The target is a late competence development ComFB family protein from Thermithiobacillus.

Target sequence: MEFENVHNYFEHLVFNQVRKQLQDVSQDFCEDVACVALNSLPPRYVRQSVDLLFYMSIEESKEMEGRVEAAVTQAIEYVSTRMRDREGI

Starting nanobody, numbered sequentially along the chain: QVQLVESGGGLVQAGGSLRLSCAASGRTLSKYLIGWFRQAPGKEREFVAAIIWSDGTTYYADSVKGRFTISRDNAKNTVYLQMNSLKPEDTAVYYCAAAEGGYGSIYNSFSWTYWGQGTQVTVSS

Modelled complex:
């Protein structure tokens, strides 16, 4: 029994935002940011279906995009601050 | 993970034709929407066309309807965009994209998960 089509709705959206917002940084930093961003968003799991791509209006989709973008931006600041604190800065 | 590689871009005169190809690999495409976006200099990525891999249903932006045709070849895991009656305003980088499902809008590039590197199409007057 495989669960390949059950995913957190935000997973790929966050990954794309991390790639967009961060250049030339470590893989570990990007993964930490992704985890923090995902944990700050509401839990939302879906069974993937192409039909769901017709569910939102363009306006609703842009609003969701803005929420994910903000979550990643805030996660970058959080992880950066934790790294400075752990280094004794 | 789906890898997408575009080809077939180039320079063409207005009124001409080009055929873009998008070779997909990595996973079975049967659950995916595959399509094309384009980005002109200084503009946002805009939806061009899409095809539901499993049943062949197609969607087009109004600006290309009647001129562009999207199709697929199951044996080659390849999607094509036939572009006829090309205009200078069709000049852009064309990106192949795949969407694996989830609440969204096909017209918003944010709803699409996997992207190719892009191929330049230039239409001269």
């Amino acid at each position: 029994m495989e669960f390949e089509n059950v995913h957190n709705y935000f997973e790929h959206l966050v990954f794309n935002q991390v790639r967009k917002q961060l250049q030339d940084v470590s893989q570990d930093f990007c993964e930490d940011v992704a985890c923090v961003a995902l944990n700050s968003l509401p839990p939302r799991y879906v069974r993937q279906s192409v039909d769901l791509l017709f569910y939102m209006s363009i306006e609703e989709s842009k609003e969701m995009e803005g929420r994910v973008e903000a979550a990643v931006t805030q996660a970058i600041e959080y992880v950066s601050t934790r790294m400075r604190d752990r280094e004794g800065i | 993970q789906v890898q997408l590689v575009e080809s077939g871009g180039g320079l063409v005169q207005a009124g001409g034709s080009l055929r873009l190809s998008c070779a997909a690999s990595g996973r079975t495409l049967s659950k995916y929407l595959i399509g094309w976006f384009r980005q002109a200099p200084g503009k946002e990525r805009e939806f061009v066309a899409a095809i539901i891999w499993s049943d062949g249903t197609t969607y087009y932006a109004d600006s290309v309807k009647g001129r562009f045709t999207i199709s697929r070849d199951n044996a080659k895991n390849t999607v094509y965009l036939q572009m006829n009656s090309l205009k200078p305003e069709d000049t852009a980088v064309y990106y192949c994209a795949a969407a694996e499902g989830g609440y969204g809008s096909i017209y918003n590039s944010f709803s699409w998960t996997y992207w190719g590197q892009g191929t330049q199409v230039t239409v001269s007057s």

Every structure and outcome here is a computed prediction, and none has been checked by experiment.

Is the interaction likely to be reinforced by I106Y? The binder's I106, in the CDR3 loop, rests against target L53 and F54 and shares a backbone hydrogen bond with L53. No, it is likely undermined. The mutant cannot be placed on the target with confidence, perhaps because tyrosine is too bulky here. The starting nanobody remains the working design.

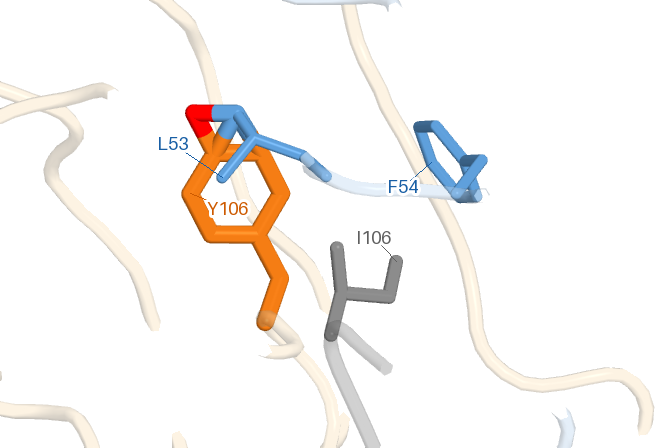
I106Y beside target L53 and F54, with the old side chain gray, the new one orange and target residues blue. The close-ups each come from a single predicted structure, whose polar contacts are dashed; a bond that most other predictions lack is treated as absent in the text.

What happens to binding with T113H, at a CDR3 threonine that touches target H12? Predicted binding stays about the same. Histidine keeps that contact and adds a backbone hydrogen bond to target N16, but seems to do much the same job as threonine. The edit is not kept.

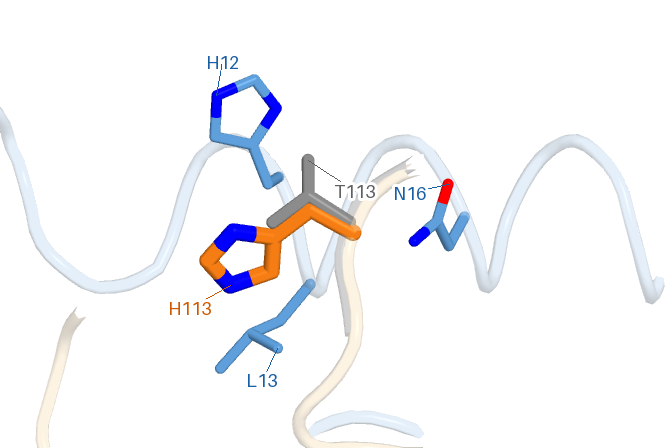
T113H with target H12, L13 and N16.

Would S105V, F110Y and W112Q together compromise the binder's hold? In CDR3, F110 lies against target L13, Q17, E65 and V68, while S105 skims the surface around target M56 and W112 grazes target N16. Yes, likely severely, and the edits are dropped. No reliable bound structure emerges, and the damage cannot be assigned to any one edit.

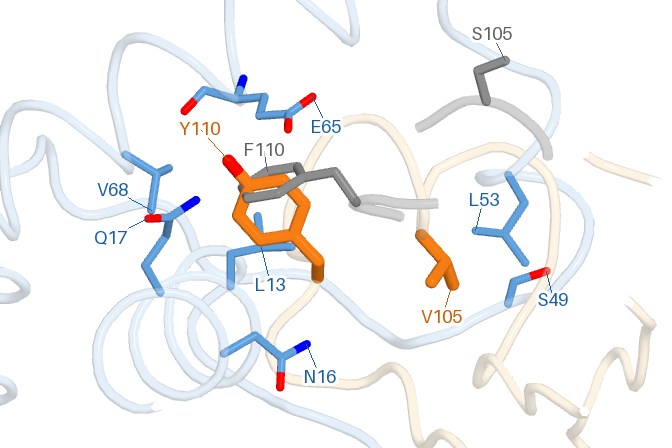
F110Y and S105V laid onto the earlier pose, near target L13, L53, E65 and V68.

Are E100R, S105N and N108R, all in CDR3, likely to strengthen the interaction? The binder's E100 hydrogen bonds to target H12 and touches Q48. Its S105 makes only glancing contacts, and its N108 meets target I58, S61 and E65. Yes, predicted binding is much stronger, and this mutant becomes the working design.

R100 keeps the bond to target H12, lies along H7 and Q48, and adds a backbone hydrogen bond to Q48. N105 bonds to the target backbone at L53 and M56. R108 forms a salt bridge with target E65, despite the like charge of K62 nearby. The added polar pairings plausibly help, though no edit can be credited separately.

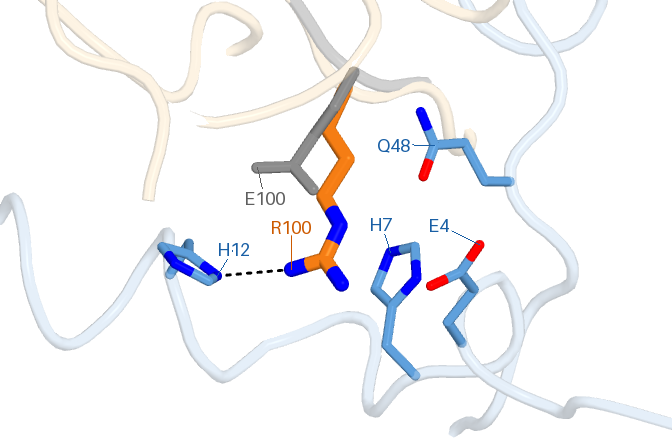
E100R with target E4, H7, H12 and Q48.

Suppose Y59E, R108A and Y114I go in together: what happens to binding? Y59 in CDR2 touches target F54, while in CDR3, R108 pairs with target E65 and Y114 leans on target H12. Predicted binding falls sharply, so the working design stands. Neither E59 nor I114 keeps a steady contact, and A108 only brushes target I58 and S61. Losing two aromatic contacts and a salt bridge at once probably explains it.

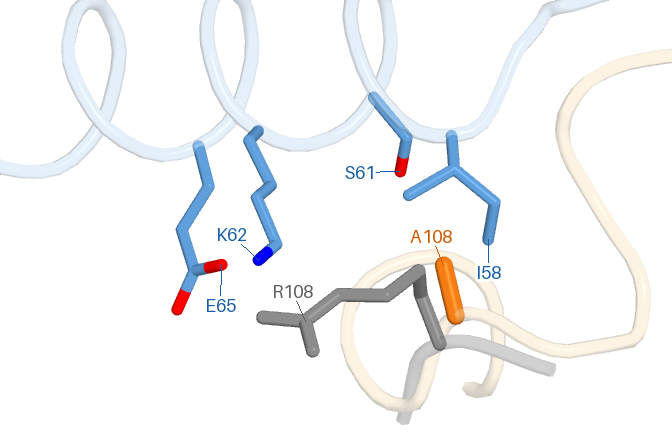
R108A with target I58, S61, K62 and E65.

Would K31H loosen the hold? This CDR1 lysine touches target N5 and Q48, with a backbone hydrogen bond to Q48. Unlikely; the hold is predicted to tighten, and K31H joins the working design. Histidine preserves those contacts and adds a hydrogen bond to target N5. Its compact ring may present a bonding group more steadily than a flexible lysine.

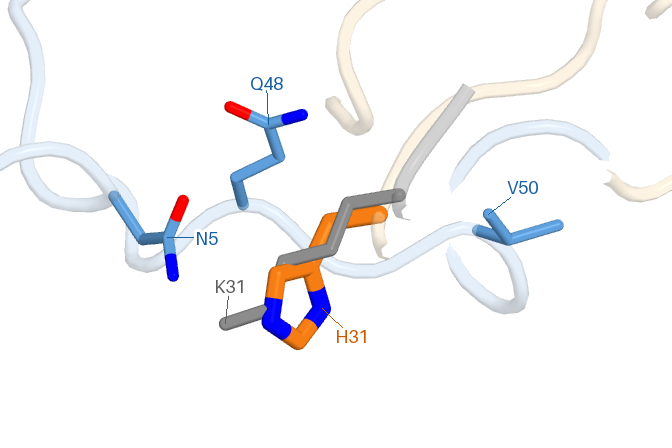
K31H with target N5, Q48 and V50.

Is S111E likely to reinforce the interaction? This CDR3 serine only just reaches target L53 and S61. No, the interaction is likely weakened, and the edit is set aside. Glutamate gains hydrogen bonds to target Y9 and S61, but the binder's R100 loses its bond to target H12, and its G101 loses one to target H7. Shifts elsewhere in the loop may outweigh the local gain.

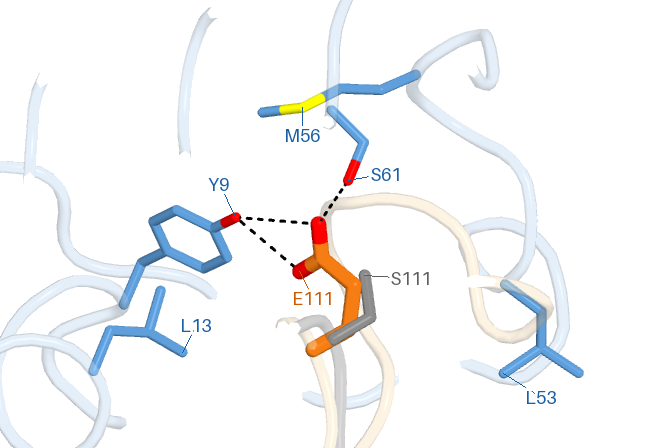
S111E with target Y9, L53 and S61.

How does binding respond to I52L, Y59S and S111V? In CDR2, I52 touches target V50 and Y59 touches target F54, while S111 in CDR3 grazes target L53 and S61. Computed binding drops steeply, and none of the edits is kept. The new leucine still meets target V50 and the valine reaches target L53, but serine nearly loses F54. That missing aromatic contact may contribute, as may the reshuffled contacts along CDR3.

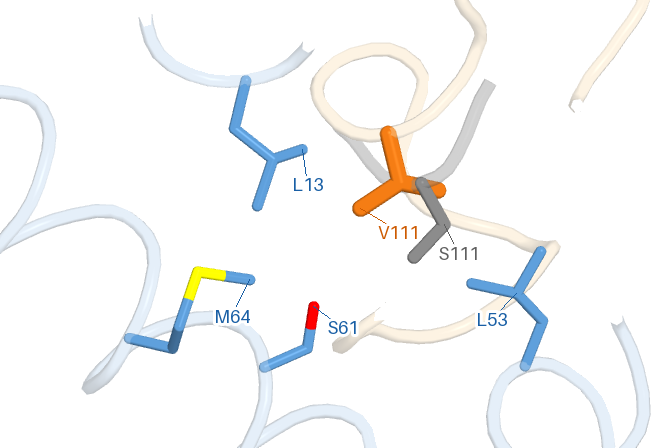
S111V with target L13, L53, S61 and M64.

Would G101Y compromise the hold? This CDR3 glycine makes a backbone hydrogen bond to target H7. Yes, likely by a wide margin, so the working design is unchanged. Tyrosine settles against target Q48, S49, V50 and L53, yet the H7 bond disappears, as does the bond from binder R100 to target H12. Fitting the ring seems to disturb its neighbors in this version of the loop.

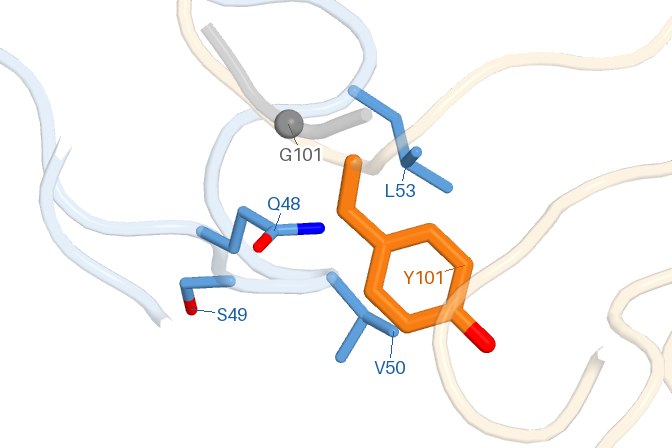
G101Y with target Q48, S49, V50 and L53.

Are G101L, G104D and F110Y likely to firm up the interaction? Within CDR3, G101 bonds to target H7, G104 pairs with the backbone of target L52, Y55 and M56, and F110 sits among target L13, M64, E65 and V68. No, it is likely badly undermined, and the mutant is discarded. There is no trustworthy pose to inspect. Replacing glycines could crowd a close backbone approach, but their effect cannot be separated from that of F110Y.

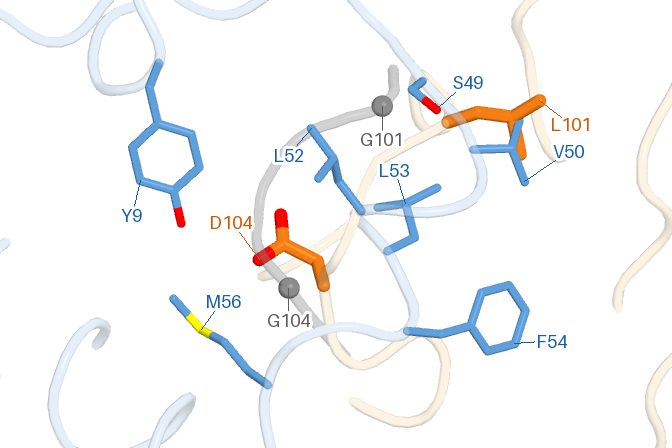
G101L and G104D laid onto the earlier pose, near target V50, L52, L53 and M56.

What happens to binding when G101Y, S111E and T113H arrive together in CDR3? G101 bonds to target H7, S111 grazes target L53 and S61, and T113 touches target H12 with a backbone bond to N16. Predicted binding increases, and all three edits enter the working design.

Y101 lies against target Q48, S49 and L53 and makes a backbone hydrogen bond to Q48. E111 bonds to target Y9 and S61, and H113 keeps the threonine's contacts. Singly, G101Y was very harmful, S111E harmful and T113H, in an earlier design, neutral. The first two each cost the bond between binder R100 and target H12, so perhaps together they pay that price once for two sets of new contacts. The contacts do not fully explain the reversal.

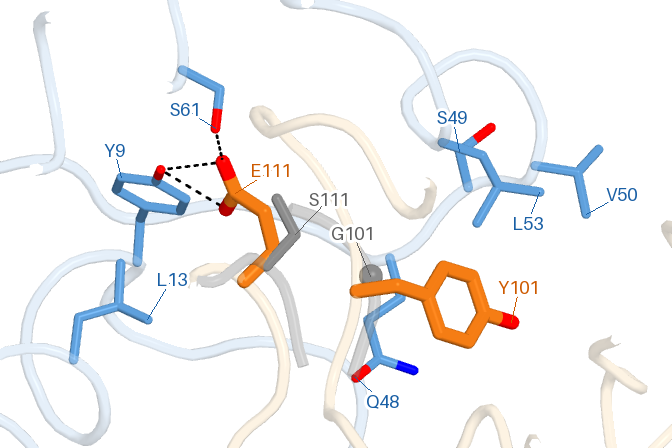
G101Y and S111E with target Y9, Q48, S49, L53 and S61.

Would Y101Q, G104S and N105R weaken the grip? In CDR3, Y101 covers target Q48, S49 and L53, G104 bonds to the backbone of target Y55 and M56, and N105 to that of target M56. Yes, likely drastically, and the edits are left behind. The mutant finds no dependable placement. Losing the ring or disturbing the backbone pairing could each be responsible.

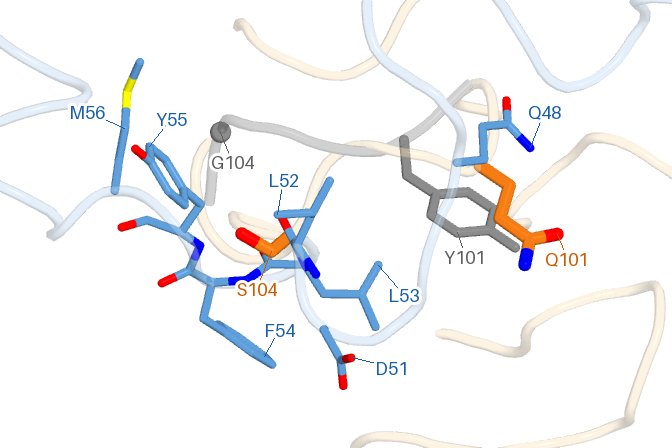
G104S and Y101Q laid onto the earlier pose, near target Q48, L53, Y55 and M56.

Is the interaction likely to gain from I106E? This CDR3 isoleucine still nestles against target L53 and F54, with its backbone bonded to L53. No, a large loss is predicted, and isoleucine stays. No convincing complex forms in the prediction. A charge is probably unwelcome on this greasy patch, and the earlier tyrosine result suggests that shape matters too.

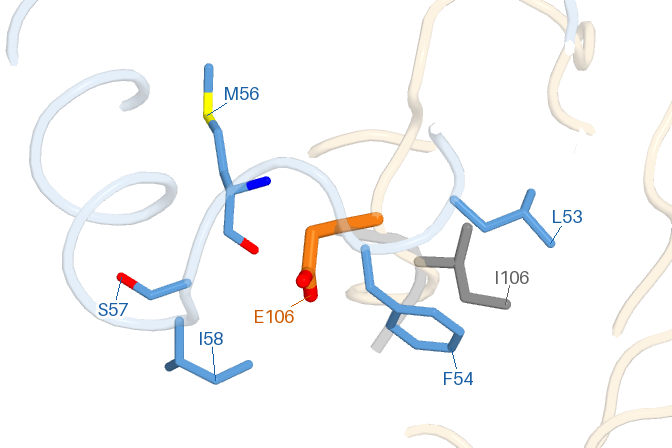
I106E laid onto the earlier pose, near target L53, F54 and I58.

If Y59K, Y101A and Y114F are introduced, what happens to binding? Y59 in CDR2 rests on target L53 and F54. In CDR3, Y101 covers target Q48, S49 and L53, and Y114 both touches and hydrogen bonds to target H12. Predicted binding decreases greatly, so the working design is unchanged. The bound structure is too doubtful to read contacts from. Removing two rings and a bonding hydroxyl probably strips away useful contacts, but each edit's share is unknown.

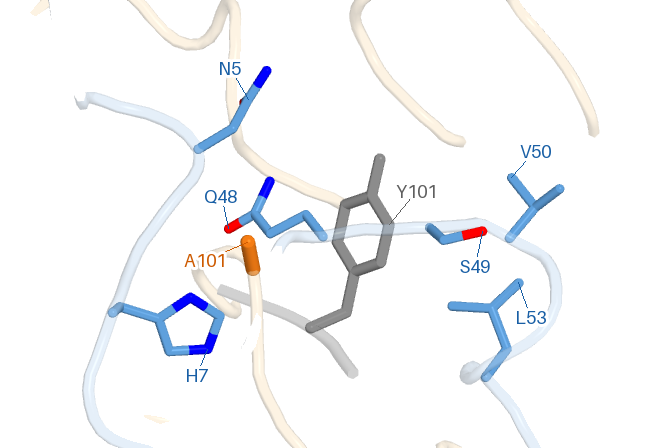
Y101A laid onto the earlier pose, near target Q48, S49, V50 and L53.

Would R100S compromise the hold? This CDR3 arginine stretches along target H7 and Q48, hydrogen bonding to Q48 and the backbone of E4. Yes, the hold likely weakens, so arginine is retained. Serine makes no lasting contact, and binder H31 also loses its contact with target E4 and its bond to Q48. Serine is presumably too short to span the gap.

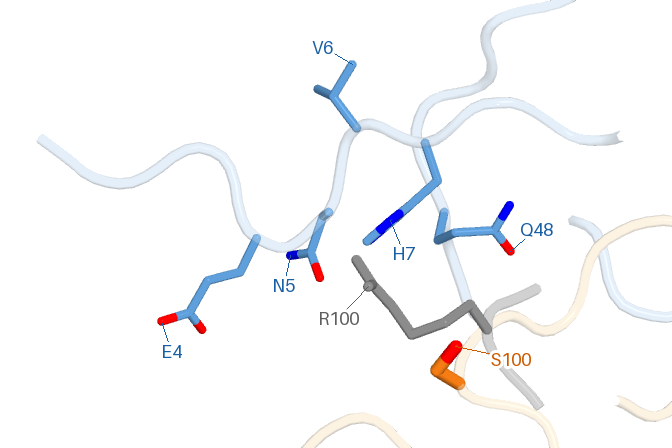
R100S with target E4, H7 and Q48.

Are R100K, N105W and H113S likely to reinforce the interaction? These CDR3 positions engage target E4, H7 and Q48 through R100, the target M56 backbone through N105, and target H12 and N16 through H113. No, it is likely severely undermined, and the working design stands. Lysine and serine preserve most of the old contacts. Tryptophan reaches target F54 and I58, but binder G104 and I106 lose their backbone bonds to the target. The large ring may pry the loop away, though it is not tested alone.

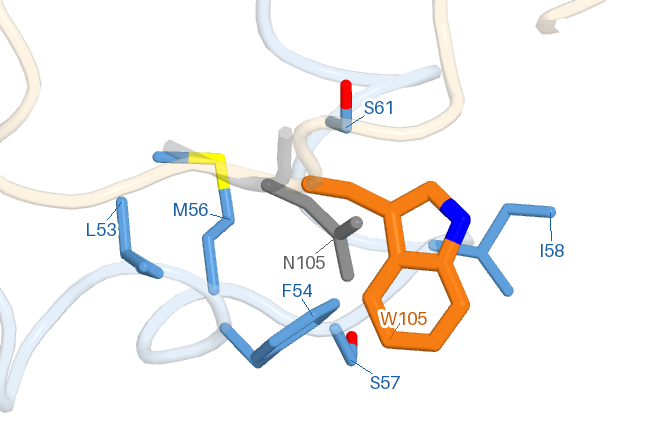
N105W with target L53, F54, M56 and I58.

How does binding change with I52L, G104N and F110Y? I52 in CDR2 touches target V50. In CDR3, G104 pairs with the backbone of target Y55 and M56, and F110 contacts target L13, M64, E65 and V68. Predicted binding is far weaker, and nothing is carried forward. The pose is too uncertain to reveal a cause, although each of these positions has figured in an earlier combination that fared badly.

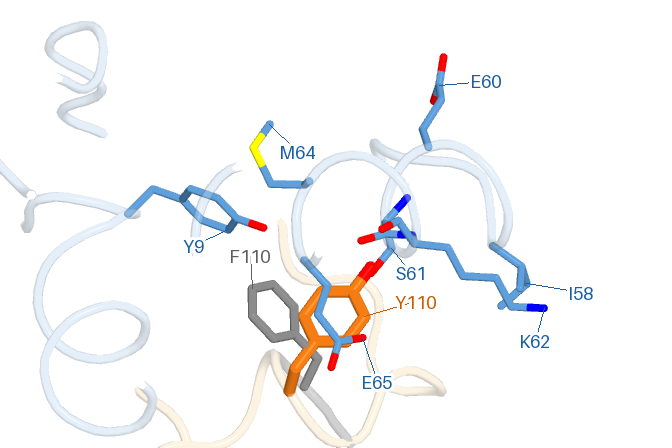
F110Y from this triple mutant laid onto the earlier pose, near target S61, M64 and E65.

Would F110Y alone loosen the hold? This CDR3 phenylalanine fits against L13, M64, E65 and V68 on the target's helices. Yes, predicted binding plunges, and phenylalanine stays. The mutant cannot be reliably positioned. Tyrosine adds only a hydroxyl, which suggests a snug, largely nonpolar site with no room or partner for it. This edit could be enough to account for the poor combinations that contained it, though that does not clear their other edits.

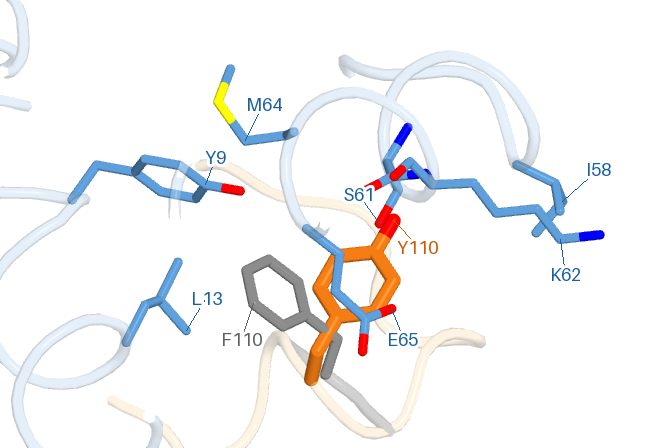
F110Y laid onto the earlier pose, near target L13, M64 and E65.

The best design overall carries K31H, E100R, G101Y, S105N, N108R, S111E and T113H. It has a confidently modelled interface and is predicted to bind far better than the starting nanobody.

Its sequence: QVQLVESGGGLVQAGGSLRLSCAASGRTLSHYLIGWFRQAPGKEREFVAAIIWSDGTTYYADSVKGRFTISRDNAKNTVYLQMNSLKPEDTAVYYCAAARYGYGNIYRSFEWHYWGQGTQVTVSS

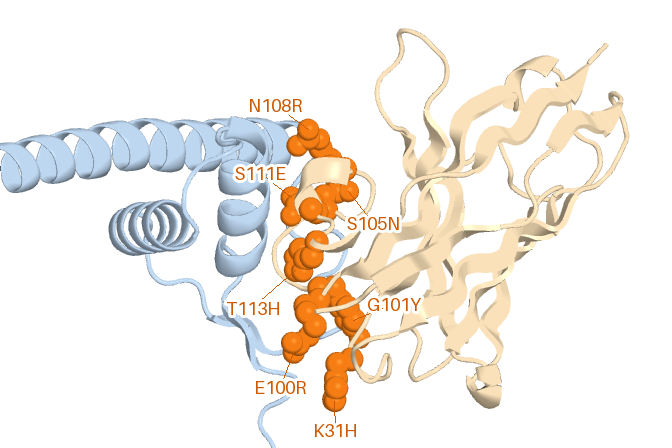
The whole final complex, with the target pale blue, the binder pale orange and side chains that differ from the start as orange spheres.

The predictions favor a binder that works mainly through CDR3, laying its backbone along target residues L52 to M56. On the binder, that means retaining Y103, a glycine at 104, a modest polar residue such as asparagine at 105, and isoleucine at 106 against target L53 and F54. Binder position 110 favors phenylalanine for the site around target L13, M64 and V68.

Around this core, the predictions favor polar side chains that reach their partners: arginine at 100 for target E4 and Q48, and histidine at 31 for target N5. Arginine at 108, facing target E65, and tyrosine at 59, against target F54, also belong to the best design, though their evidence comes from combined edits. Tyrosine at 101 and glutamate at 111 are favored only together, in a mutant that also has histidine at 113.

The clearest things to avoid in the binder are a hydroxyl on the ring at 110, tyrosine or glutamate at 106, and a short side chain at 100. Replacing the glycine at 104 or adding bulk at 105 also looks risky, although those changes were only tried alongside others.